A nanobody against a PUB domain-containing protein

The target was a PUB domain-containing protein from Fomitopsidaceae.

Target sequence: MSQIPPQPDHSEIAAAIERRVQAEREKAQADAALKAQREFEQLRDKRQEFRRLIDPGILRPNARELAIEALITLKTLAENILAHPGEDKYKRFKPTNTKIKKVLVDPKGTLEYAVAMGFRPEVVDFQPYYIFSDRLKGDLEIGLAIIHETLERELAKQERAERIRREAKEAELEAKEKVSLPLPTAATH

Starting nanobody, numbered sequentially along its chain: EVQLVESGGGLVQPGGSLRLSCAASGFTFSNYSMAWFRQAPGKEREFVAESGEGGFVKYGASVVGRFTMSRDDSKNTVYLQMNSLRAEDTAVYYCAAKNILYESDDYDYWGQGTLVTVSS

All structures and binding outcomes here were computed predictions, and none was measured experimentally.

The I100→N/E103→L mutant, altered in CDR3, was predicted to bind far worse and could not be placed reliably. Binder I100 had rested against target K99 and hydrogen-bonded through its backbone to N97. E103 had formed a salt bridge with target K94 and a hydrogen bond with Y129, neither possible for a leucine side chain.

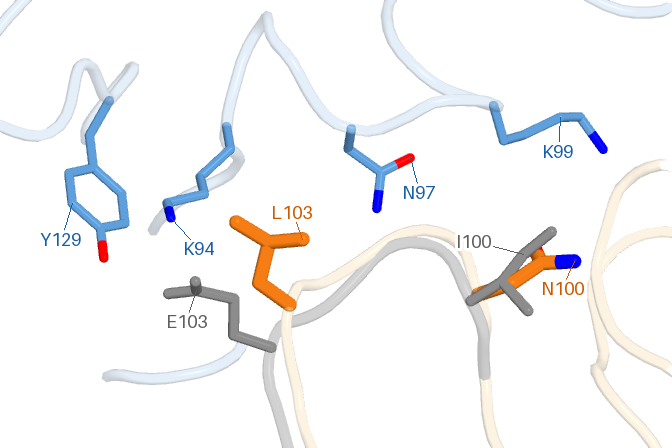
I100→N/E103→L overlaid on the parent pose near target K94, N97, K99 and Y129, with old side chains gray, new ones orange and target residues blue. The close-ups each come from a single predicted structure, whose polar contacts are dashed; the description keeps to bonds found in a majority of the models.

Set against the parent sequence, I100→T/L101→F was a much weaker predicted binder, with no dependable pose. L101 had nestled among the target's helical residues T73, T76, L77, K99 and I100, where an aromatic ring may have fitted poorly.

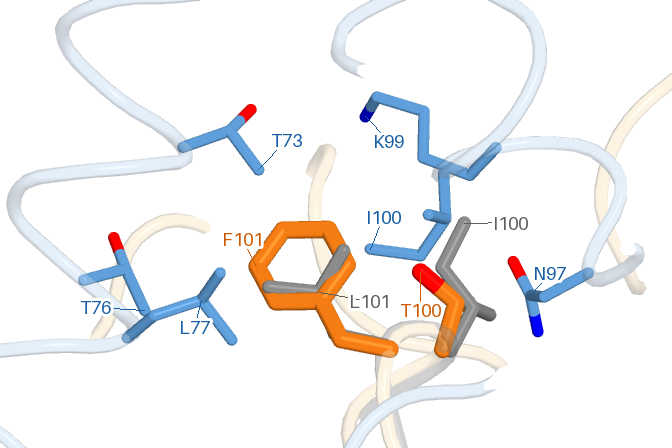
I100→T/L101→F near target T73, T76, L77, N97, K99 and I100.

L101→F/S104→D marked a predicted regression, and its placement was uncertain. S104 had only grazed target K89. Phenylalanine at 101, shared with the previous mutant, was the likelier cause, though never tested alone.

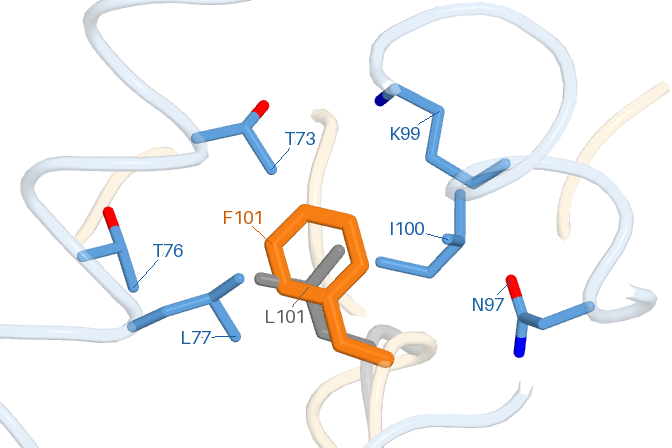
L101→F near target T73, T76, L77, N97, K99 and I100.

With I100→N/E103→S, modelled association deteriorated and no trustworthy pose emerged. The mutant gave up both the hydrophobic side chain beside target K99 and the acid paired with K94.

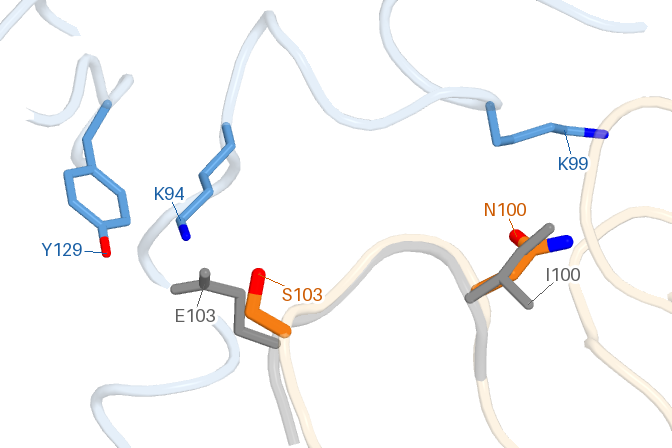
I100→N/E103→S near target K94, K99 and Y129.

S30→Y/E103→R sent predicted binding sharply down, leaving the pose unresolved. S30, in CDR1, had made a backbone hydrogen bond to target K99. Arginine at 103 plausibly replaced attraction to target K94 with repulsion.

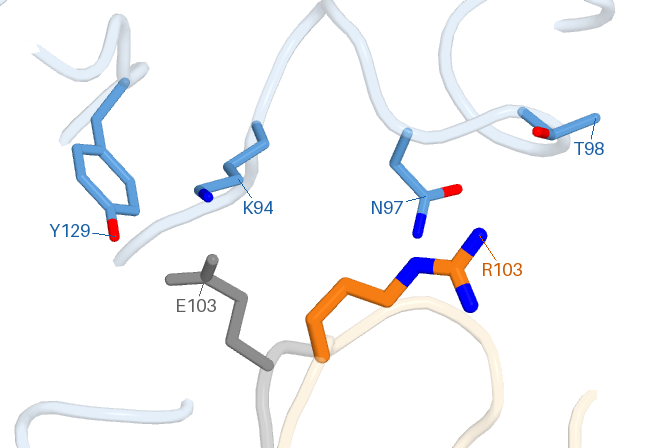
E103→R near target K94, N97, T98 and Y129.

The S30→R/E103→D mutant was predicted to be beneficial and became the parent sequence. R30 made no lasting contact. The shorter D103 lay against target K94 and hydrogen-bonded to N97, giving up the salt bridge and the bond to Y129. Binder S104 settled against K89, and both CDR1 hydrogen bonds to K99 disappeared. Binder E53 no longer sat near the like-charged target E69, which may have helped, but the contacts did not clearly explain the gain.

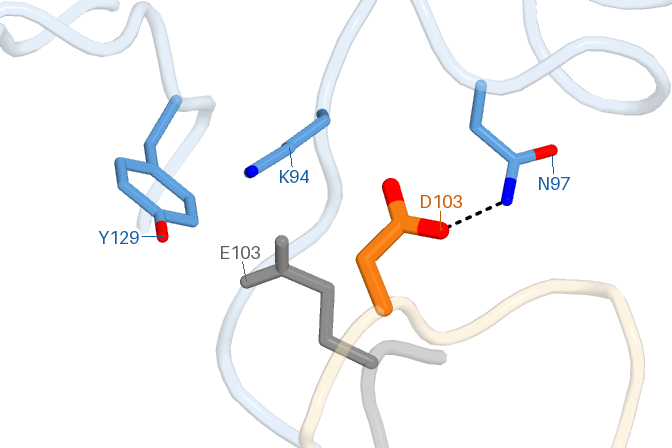
E103→D near target K94, N97 and Y129.

D103→S/D108→K, compared with this parent, was computed to bind far more weakly and lacked a reliable pose. Binder D108 had formed a salt bridge with target K89 and a hydrogen bond with Y90. Removing two acids and adding a lysine probably suited this lysine-rich surface badly.

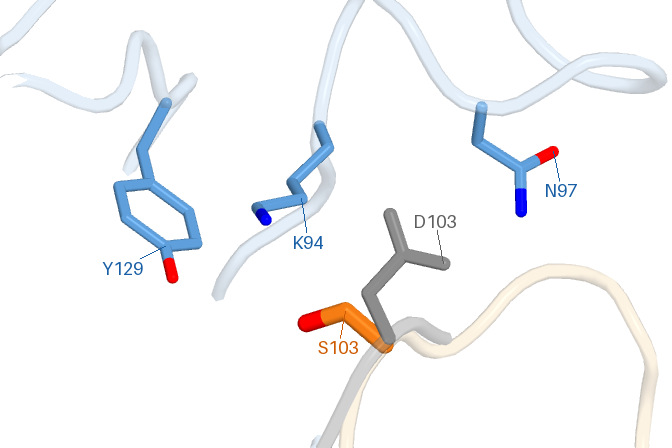
D103→S near target K94, N97 and Y129.

The CDR3 mutant N99→T/D106→G was a step back in the predictions. Binder position 99 lost its faint contact with target T76, and glycine only brushed K89, against which D106 had packed. The D103 bond to N97 and the S104 packing also went. CDR1 gained polar contacts with target E69, T76 and K99, apparently without compensating.

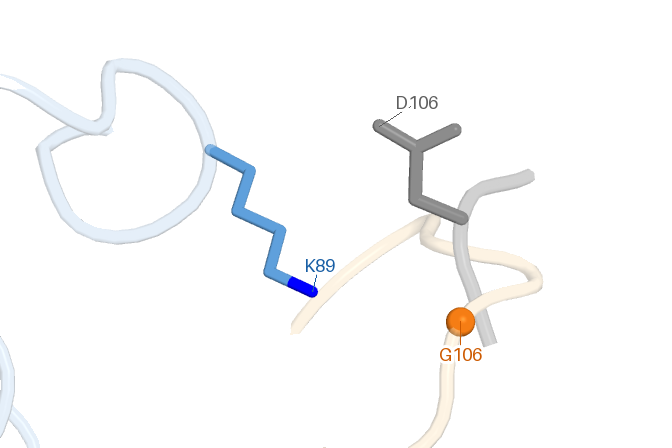
D106→G beside target K89.

With I100→V/L101→R, predicted association fell steeply, and the binder's position was uncertain. Valine only trimmed the side chain beside target K99, whereas arginine brought a charge to the leucine's largely nonpolar contacts, the more probable penalty.

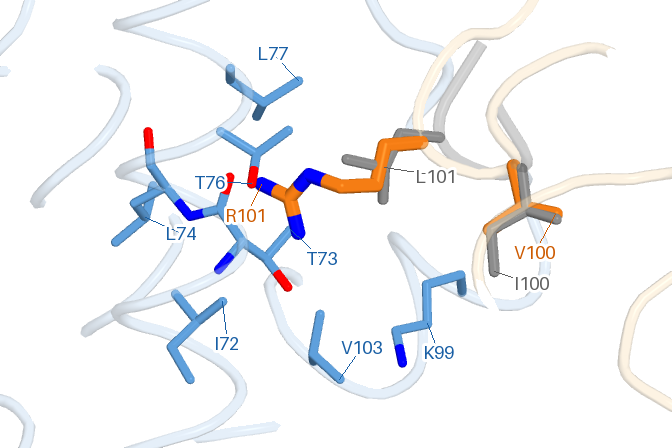
I100→V/L101→R overlaid on the parent pose near target I72, T73, L74, T76, L77, K99 and V103.

D103→Y/D108→M lowered computed binding greatly and gave no convincing pose. The acids facing target K94 and K89 were again removed. Since both replacements were neutral, lost attraction or added bulk may have sufficed without any charge reversal.

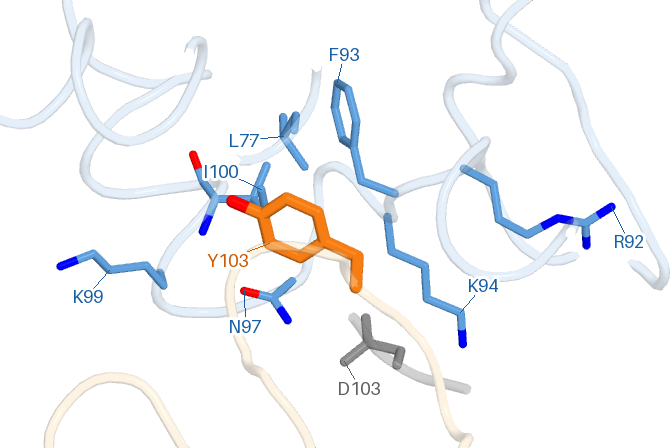
D103→Y overlaid on the parent pose near target L77, R92, F93, K94, N97, K99 and I100.

The T28→I/N31→Q mutant was judged favorable by the prediction and was carried forward. Neither CDR1 position had held a stable contact in the parent. Now I28 lightly touched target I72 and T76, while Q31, perhaps through its extra length, packed against T76 and hydrogen-bonded to it. Binder R30 gained a salt bridge with E69, and D103 exchanged its N97 bond for a salt bridge with K94 and a hydrogen bond with Y129.

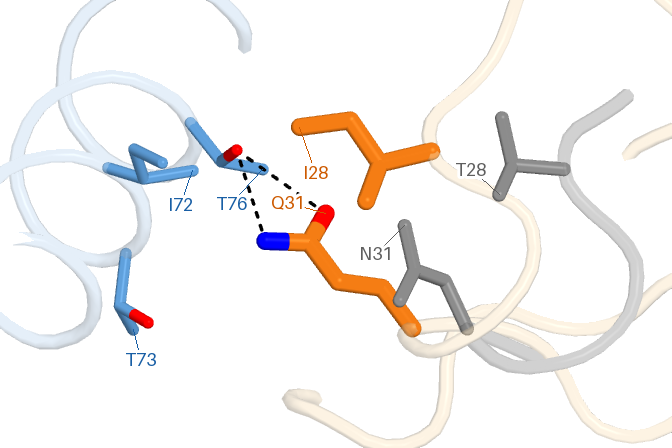
T28→I/N31→Q near target I72, T73 and T76.

Against the new parent sequence, R30→S/Q31→N was a far weaker predicted binder. Serine lost the packing and salt bridge with target E69, and asparagine let go of T76, merely skimming K99. Losing these contacts seemingly outweighed any relief from removing R30's positive charge near K99.

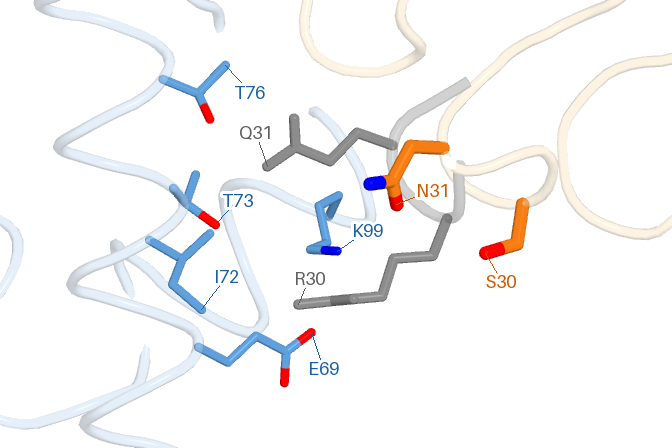
R30→S/Q31→N near target E69, I72, T73, T76 and K99.

S33→A/I100→V brought a predicted improvement and became the parent sequence. Position 33, in CDR1, had no persistent target contact before or after, and V100 kept the backbone bond to target N97 and the packing against K99. The contacts therefore left the gain unexplained, although valine's acceptability here pointed to arginine as the problem in I100→V/L101→R.

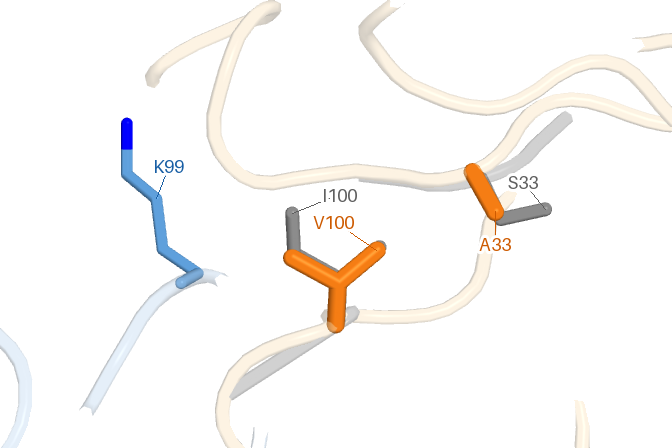
S33→A/I100→V with target K99.

With L101→P/Y102→F, modelled association worsened markedly, and no firm pose was found. Y102 had packed against target L77 and Y90 and hydrogen-bonded to N80. Phenylalanine lacked the hydroxyl likely responsible for that bond, while proline removed the leucine's reach and could have distorted CDR3.

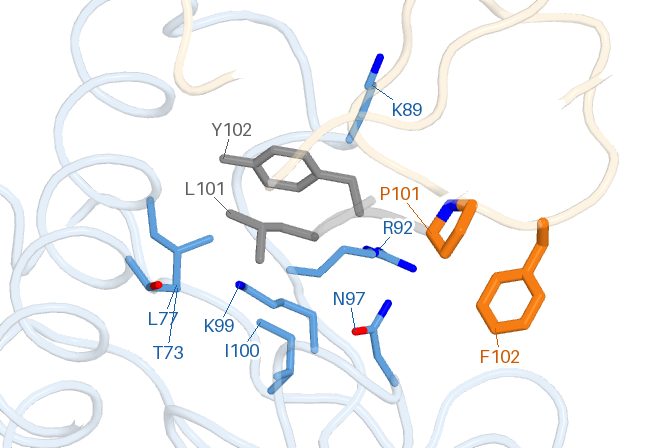
L101→P/Y102→F overlaid on the parent pose near target T73, L77, K89, R92, N97, K99 and I100.

L101→I/S104→W left predicted binding below the parent's. Isoleucine retained target T73, T76, L77 and K99 but lost target I100. Tryptophan packed against K89 and Y90, where serine had scarcely reached K89, and binder I28 closed on I72. However, the D108 salt bridge with K89 vanished, as did the packing of R30 on E69 and D103 on Y129. The added bulk may have cost more than it contributed.

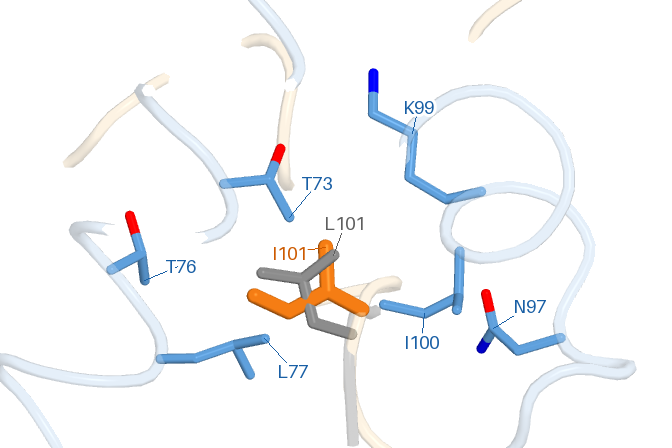
L101→I near target T73, T76, L77, N97, K99 and I100.

The best design overall carried T28→I/S30→R/N31→Q/S33→A/I100→V/E103→D. It had a confidently modelled interface and was predicted to bind far better than the starting nanobody.

Final sequence: EVQLVESGGGLVQPGGSLRLSCAASGFIFRQYAMAWFRQAPGKEREFVAESGEGGFVKYGASVVGRFTMSRDDSKNTVYLQMNSLRAEDTAVYYCAAKNVLYDSDDYDYWGQGTLVTVSS

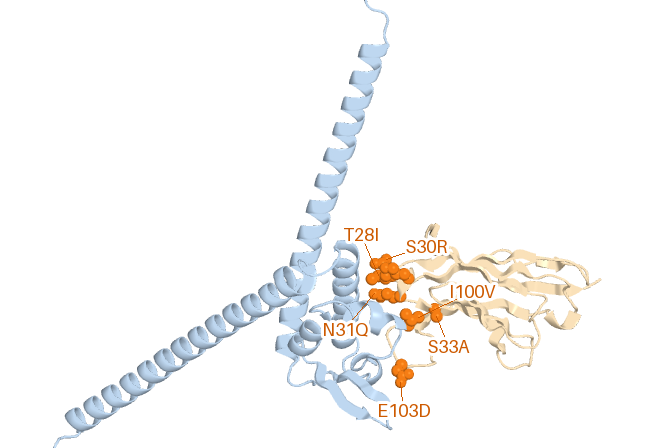
The final complex, with the target pale blue, the binder pale orange and side chains differing from the start as orange spheres.

Because mutations always came in pairs, single-position preferences remained inferences. The predictions favored a hydrophobic center in CDR3: valine at 100 against target K99, leucine at 101 among target T73, T76, L77, K99 and I100, and tyrosine at 102 spanning L77, N80 and Y90. Around it they favored binder acids, with D103 facing K94 and Y129, D108 and probably D106 facing K89, and E53 forming a salt bridge with K99 in the final model. In CDR1 they favored long polar side chains, R30 reaching target E69 and Q31 reaching T76.

Mutants fared worse in the predictions whenever they replaced L101, put a polar residue at 100, removed the acid at 103, 106 or 108, or shortened R30 and Q31 together. Added bulk or positive charge in CDR3 appeared best avoided.